# Reading swaps in a nanobody against a Thermoprotei phosphoesterase

The binder covers a stretch of the phosphoesterase that includes an aromatic-rich loop near the N-terminus, several largely hydrophobic strands with their neighbouring loops, and part of a helix.

Target: MFLTSLYHYFREFKLKVVIVSDSHDNLLNVGKFAAYVTSIGVDLIIHLGDYVSPFTLKKFLSLNVRLLGVFGNNDGDKLLLLKSLGDIGVIYDAPLETDIDGFKTLLLHGFGSRELTEKVVRYLANSSGYDLILYGHTHTYNVEKYGSTVVVNPGTLSGYLAEYPTIAVFDTKDLSISIIDIDSHKVIKNIILK

Starting nanobody: QVQLVESGGGLVQPGGSLRLSCAASGFISGINSMGWYRQAPGKQRELVARFLLGLIKQYADSVKGRFTISGDNAKNTVYLQMNSLKPEDTAVYYCNAASSPSGWRDDDEDYWGQGTQVTVSS

This is the structural model for those sequences.
Amino acid sequence: MFLTSLYHYFREFKLKVVIVSDSHDNLLNVGKFAAYVTSIGVDLIIHLGDYVSPFTLKKFLSLNVRLLGVFGNNDGDKLLLLKSLGDIGVIYDAPLETDIDGFKTLLLHGFGSRELTEKVVRYLANSSGYDLILYGHTHTYNVEKYGSTVVVNPGTLSGYLAEYPTIAVFDTKDLSISIIDIDSHKVIKNIILK
Amino acid sequence: QVQLVESGGGLVQPGGSLRLSCAASGFISGINSMGWYRQAPGKQRELVARFLLGLIKQYADSVKGRFTISGDNAKNTVYLQMNSLKPEDTAVYYCNAASSPSGWRDDDEDYWGQGTQVTVSS
């Protein structure tokens, strides 16, 4: 057990953020994720929903990396998940507006079908003032630019109904977002913001 | 126990600037958010700016682009830089530290400073 103090509380710039979604209690892939995150060093985990159990959530928190999350449609016992949060994790209902190193960011899970989710995200990207829109639910990774807005779906960590189990890494120092195959550690897709 | 002391308030003309400081002392365990709220006469207290998890910044729509929150780990201090001040910004500004931004845990802890007056008038 470590105690939180203000000595290292603020970290405002040059963040490495890992974005993950739809882990669905796949403990093998959570283990691969944990090893990868440890190897590259990250400041923040963003989890876009469908954890699903407290056991899986506790494994993410055991990395001692700050976790910001939103709930997904398969997170049936939200109170149990909230009771499992430590000092370094918070989970909100989507949508959640936030700011990551000056990037105005919207966190979502999804909206019904895969097709409807992609449609709504596309509408928001074309009409909103966000720099980033992060979403999950579809189990299909996506990184696309719409003018000054970038939409990101990290895909599914579970690998279920997907070609690869994937995550995304956002490095605010070099302004890169990469989709990573968690099995091979290969960059599947990359985009530079701006 | 956490103690929060605000300073930097005052009287300023429209278009002016002020910098608020909130010095924190005591033992801080489980603090998920830290930042600034304000309360104008006859109105409810409202969020102005806060850190979540010490690295994610949130701002009220009414202050975006004009106010900047920052922190200094060595001094255990949170700052609010307020530029382009308007009469509508007149309020008592409170520093807040909270263990849960949502407030749904039984042992949630909220800590508040005494407040500092900001008055914007010509």

Numbering runs sequentially along each chain, not by an antibody scheme. Every structure and binding effect here is computed, and none is measured in a lab.

## 1. I28→L/S29→P/L53→Y

Provided I28→L/S29→P/L53→Y is present, predicted binding holds about steady. In CDR2, Y53 keeps leucine's contact with target R66 and trades target L68 and I88 for hydrogen bonds to the backbone of target G89 and V90. In CDR1, L28 reaches target L6, while P29 has no lasting partner. Gains and losses may cancel, and the starting design remains the running best.

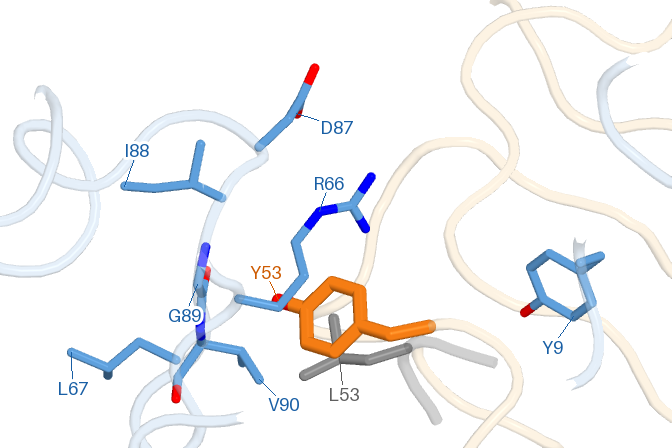
L53→Y beside target R66, G89 and V90, with the old side chain gray, the new one orange and target residues blue. Throughout, dashed lines are the polar contacts of just the one model drawn; the text goes by what most predictions agree on, which may be fewer bonds.

## 2. F27→K/S33→G

The F27→K/S33→G variant has computed binding on par with the running best. Neither side chain at CDR1 position 27 steadily engages the target here. G33 adds a backbone hydrogen bond to target Y9, which serine only grazed, without evident benefit. Neither swap is kept.

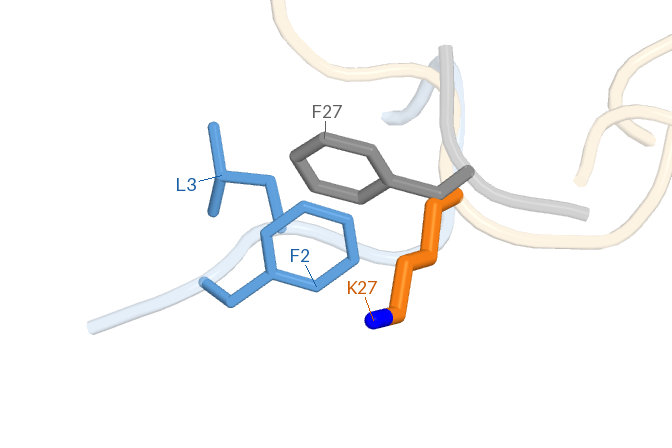
F27→K near target F2 and L3.

## 3. I28→V/F51→V

What I28→V/F51→V does, basically, is leave predicted binding as it was. V28, like isoleucine, only brushes the target's N-terminal end. V51 gives up the CDR2 ring's contacts with target F10 and E12, but the pose shifts and binder L52 finds target V90, perhaps compensating. The running best is unchanged.

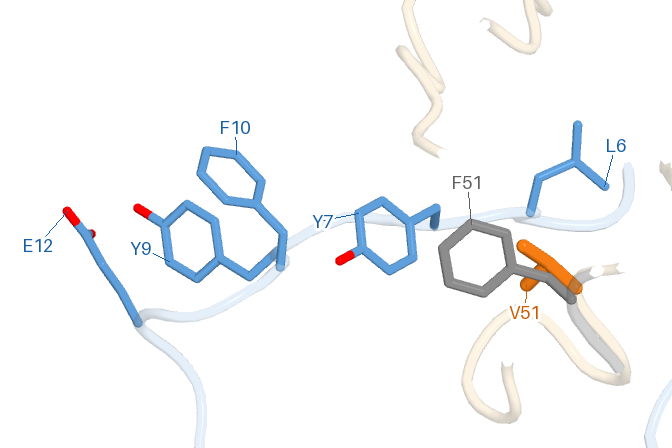
F51→V near target F10 and E12.

## 4. S99→N/G103→S

S99→N/G103→S on the target: probable improvement. Both sites are in CDR3. Position 99 has no stable contact either way, but S103 rests against target Y92, which glycine did not. Binder P101 and S102 now hydrogen-bond to the backbone of target I91, and S102 meets target L82. Replacing a flexible glycine may settle the loop against this strand, though neither swap is tested alone. Both carry forward.

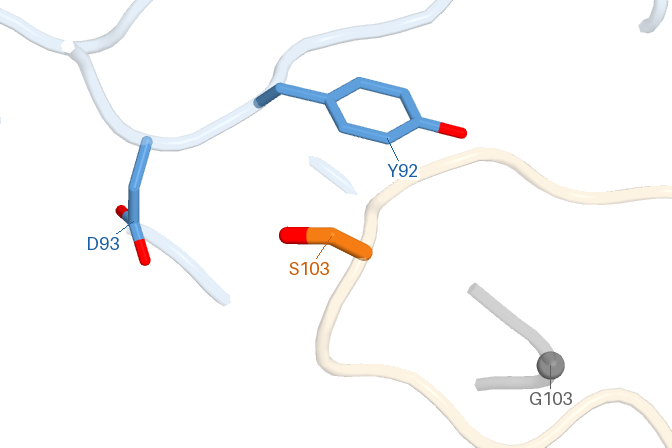
G103→S near target Y92 and D93, with the old binder overlaid on the new pose.

## 5. P101→R/E109→I

Mutant P101→R/E109→I; predicted binding is roughly preserved. R101 makes the same backbone pairing with target I91 as proline, and position 109, also in CDR3, stays unengaged. The arginine side chain appears to add little here, and neither swap stays.

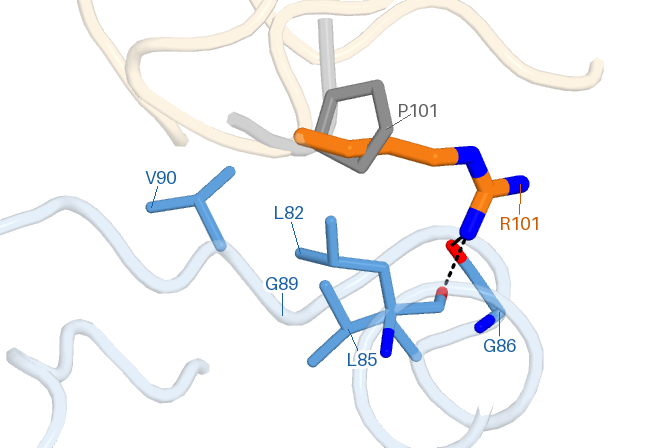
P101→R near target L82, L85 and G86.

## 6. F27→L/L53→N

The F27→L/L53→N form is expected to grip the target less tightly. In the running best F27 touches target T4, a contact leucine loses. N53 hydrogen-bonds to the backbone of target L67 but lets go of target I88 and V90, and CDR3's bonds to target I91 disappear. Since the larger tyrosine was tolerated at 53, a small polar amide probably covers this greasy patch too poorly. The pair is dropped.

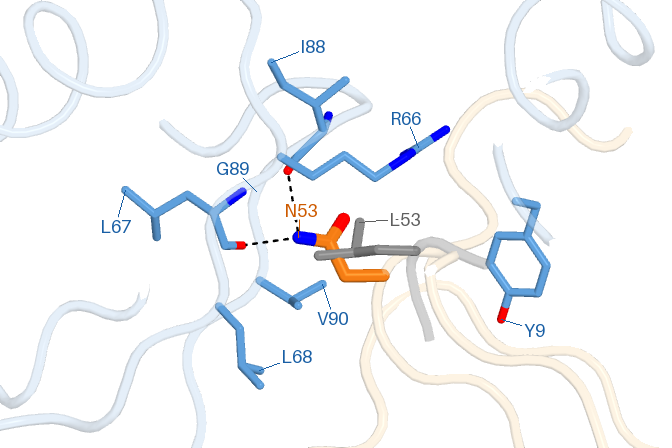
L53→N among target R66, L67, I88 and V90.

## 7. G54→T/S103→F

With G54→T/S103→F present, the predicted hold loosens sharply, and no reliable pose emerges. G54 had hydrogen-bonded through its backbone to target Y9 and R11, and S103 lay against target Y92. A branched side chain could disturb the first site, or a bulky ring could crowd the second. Neither is kept.

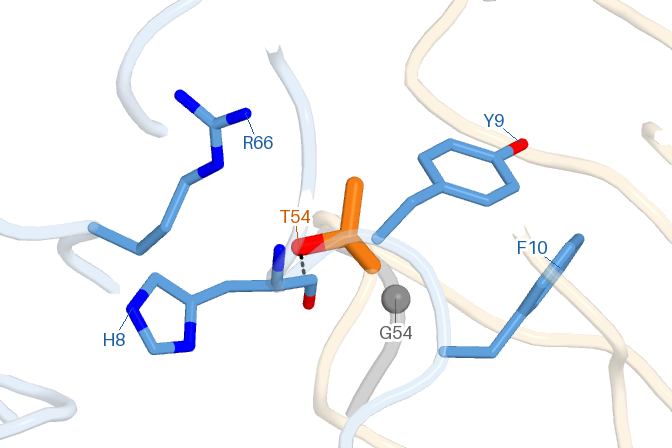
G54→T near target H8, Y9 and F10.

## 8. I28→L/S33→D

For the I28→L/S33→D variant, modelled binding is far weaker than the running best's. L28 again reaches target L6. D33 loses serine's backbone hydrogen bond to target Y9, as does binder G54, and binder R50 releases target Y92. Because L28 was tolerated in mutant 1, a charge beside the target's aromatic loop is the likelier cause. Both are discarded.

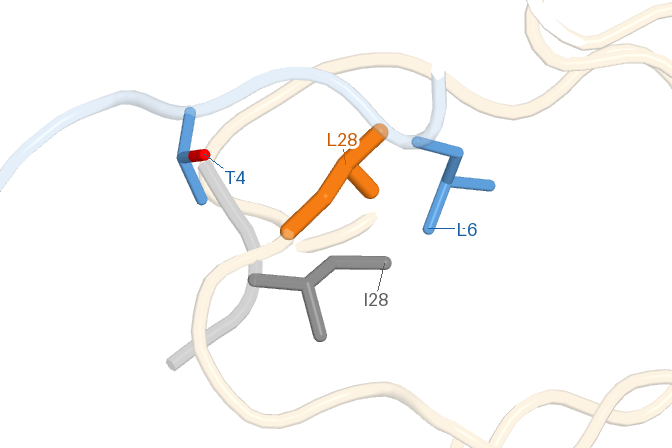
I28→L near target T4 and L6.

## 9. G30→N/R50→W

What G30→N/R50→W does is reduce predicted binding. CDR1 position 30 only skims target D87 either way. In CDR2, tryptophan fails to replace R50's hydrogen bond to target Y92, and the salt bridge from binder K64 to target E97 and P101's pairing with target I91 also vanish. Losing arginine's long polar reach is a plausible explanation. The running best stands.

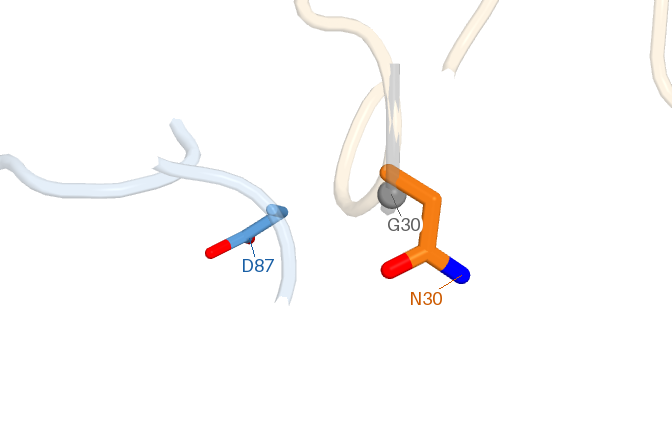
G30→N near target D87.

## 10. I56→V/S100→E

I56→V/S100→E on the target: probable large improvement. In CDR2, the shorter V56 keeps target L68 and exchanges target L44 and T98 for target I100, perhaps sitting better in this hydrophobic patch. In CDR3, E100 loses serine's hydrogen bonds to target Y92, and the loop's bonds to target I91 go too. Binder Q58 and W104 gain contacts with target E97 and K83, respectively, but the contacts don't explain so large a gain. Both swaps join the running best.

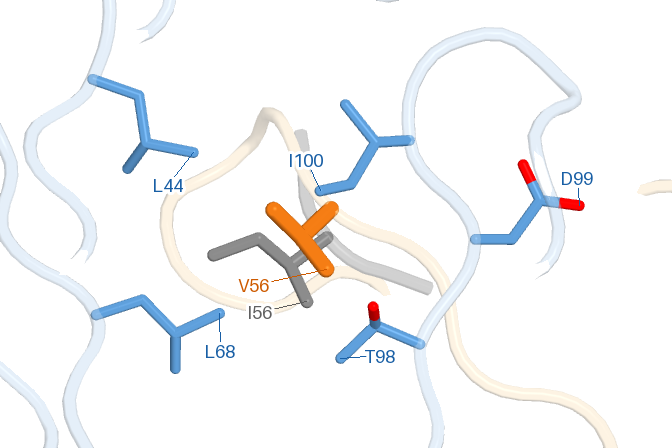
I56→V among target L44, L68, T98 and I100.

## 11. G26→Y/G54→K

Mutant G26→Y/G54→K; computed binding is greatly diminished. In CDR1, Y26 loses glycine's faint touch on target F2. K54 keeps the backbone pairing with target R11 and adds contacts with target Y7, Y9 and F10, while binder N32 leaves target V90. More contact need not mean a better fit: together with mutant 7, this suggests that 54 favors glycine, although both mutants carry a second swap. Neither swap is retained.

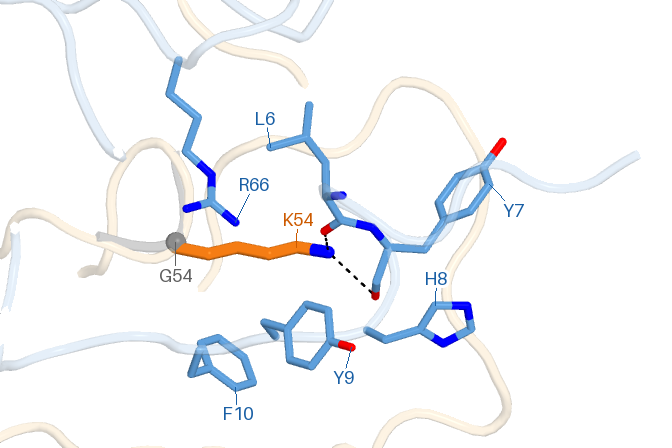
G54→K beside target Y7, Y9 and F10.

## 12. I31→T/K57→Y

The I31→T/K57→Y form is predicted to grip far less tightly. In CDR1, T31 merely grazes target D87, where isoleucine had no steady partner. In CDR2, Y57 preserves the backbone pairing with target D99 but cannot make lysine's salt bridge to target E12, and binder G71 also loses its bond to that glutamate. The missing positive charge probably matters between these acidic residues. The pair is dropped.

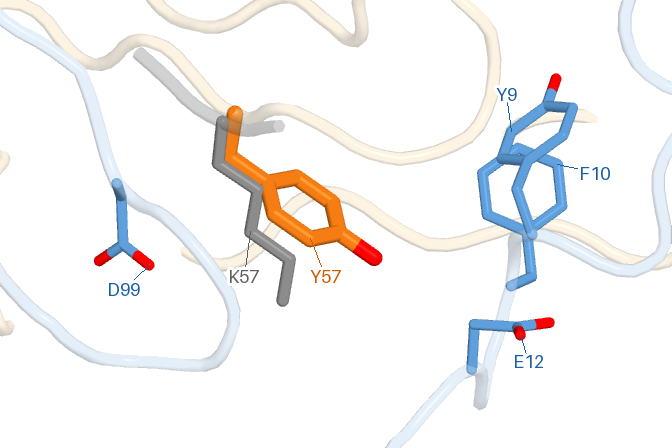
K57→Y near target E12 and D99.

## 13. L53→M/L55→D

Provided L53→M/L55→D is present, the expected hold loosens greatly. M53 keeps target I88, G89 and V90 but leaves target R66, L67 and L68. D55 retains only target R11, losing target L44 and R66, and binder G54's backbone pairing with target R11 breaks. Aspartate might seem to suit nearby arginines, but leucine was probably using their hydrocarbon stems. Either swap could contribute, and neither is kept.

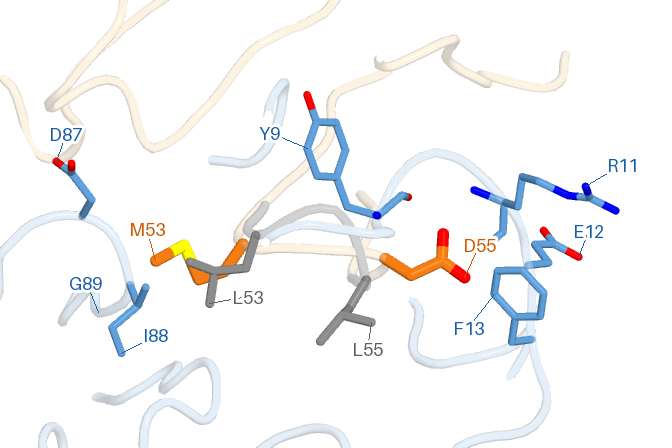
L53→M and L55→D near target R11, I88 and G89.

## 14. L52→I/P101→R/D108→Y

The L52→I/P101→R/D108→Y variant has stronger predicted binding than the running best. I52 keeps leucine's contact with target Y92, and CDR3 position 108 remains unengaged. Proline at 101 touched only target L82. Arginine also lies along target L85, hydrogen-bonds to the backbone of target G86 and restores the pairing with target I91. Binder E100 now hydrogen-bonds to target Y92. Since R101 brought no gain in mutant 5, any benefit probably depends on its surroundings. All three swaps carry forward.

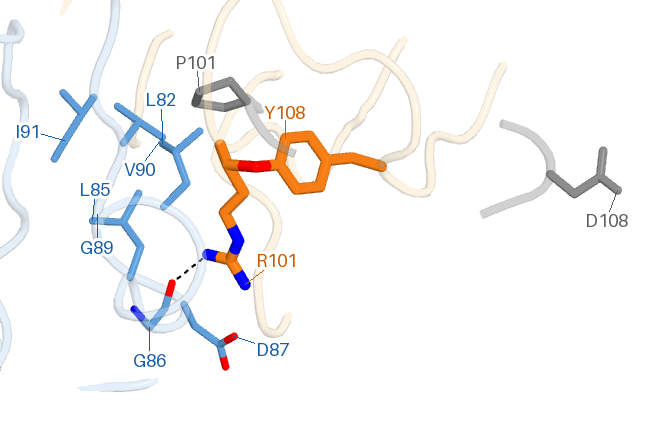
P101→R and D108→Y, with target L82, L85, G86 and I91.

## 15. S29→N/V56→P/Y108→F

What S29→N/V56→P/Y108→F does is sharply reduce predicted binding, leaving no trustworthy pose. S29 had hydrogen-bonded to target D87, V56 nestled against target L68, T98 and I100, and Y108 had no steady partner. Proline lacks an amide hydrogen and restricts the backbone, so it may distort CDR2 beside K57's pairing with target D99. None of these is kept.

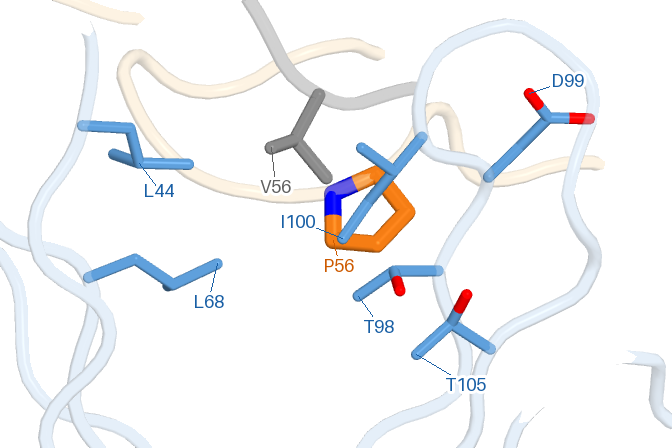
V56→P near target L68, T98 and I100, with the variant overlaid on the earlier pose.

## 16. I28→S/V56→P/S103→P

I28→S/V56→P/S103→P on the target: probable severe impairment, again without a dependable pose. Serine removes the hydrophobic bulk that I28 now sets against target L3, L6 and Y9, and P103 may bend CDR3 away from target Y92. P56 is the common suspect with mutant 15, though it is never isolated. These swaps are discarded.

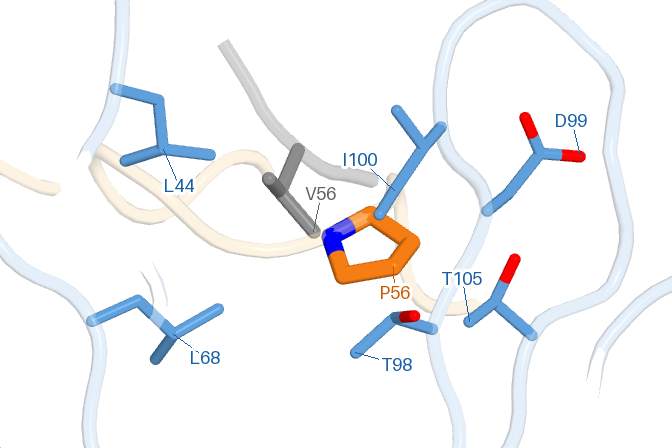
V56→P beside target L44, L68 and I100, with the variant superposed on the earlier pose.

## What this target wants

The best design overall is mutant 14, carrying L52→I/I56→V/S99→N/S100→E/P101→R/G103→S/D108→Y. Its interface is confidently modelled, and its predicted binding is far better than the start's.

Final nanobody: QVQLVESGGGLVQPGGSLRLSCAASGFISGINSMGWYRQAPGKQRELVARFILGLVKQYADSVKGRFTISGDNAKNTVYLQMNSLKPEDTAVYYCNAANERSSWRDDYEDYWGQGTQVTVSS

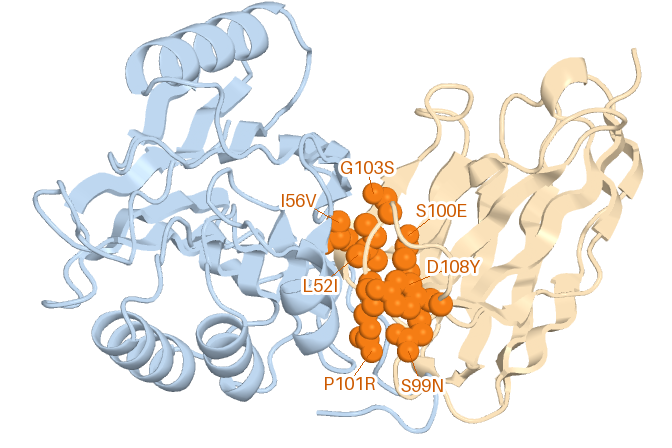
The whole final complex, with the target pale blue, the binder pale orange and side chains that differ from the start as orange spheres.

The predictions favor a hydrophobic CDR2 core, with binder L53, L55 and V56 covering target L44, L68, I88, V90 and I100. They favor glycine at binder 54, pairing with the backbone of target R11, and long basic side chains at binder 50 and 57 for target Y92 and E12.

In CDR3, they favor a small serine at 103 against target Y92 and, in this background, E100 bonding to that tyrosine and R101 reaching along the target's helix. Binder W104 and R105 also cover that helix, and framework N73 holds the target's aromatic loop, though no swap tests them.

The predictions disfavor mutants with aspartate at binder 33 or 55, asparagine at 53, added bulk at 54, proline at 56, or aromatics at 50 and 57. Every mutant combines swaps, so each single-position preference remains an inference.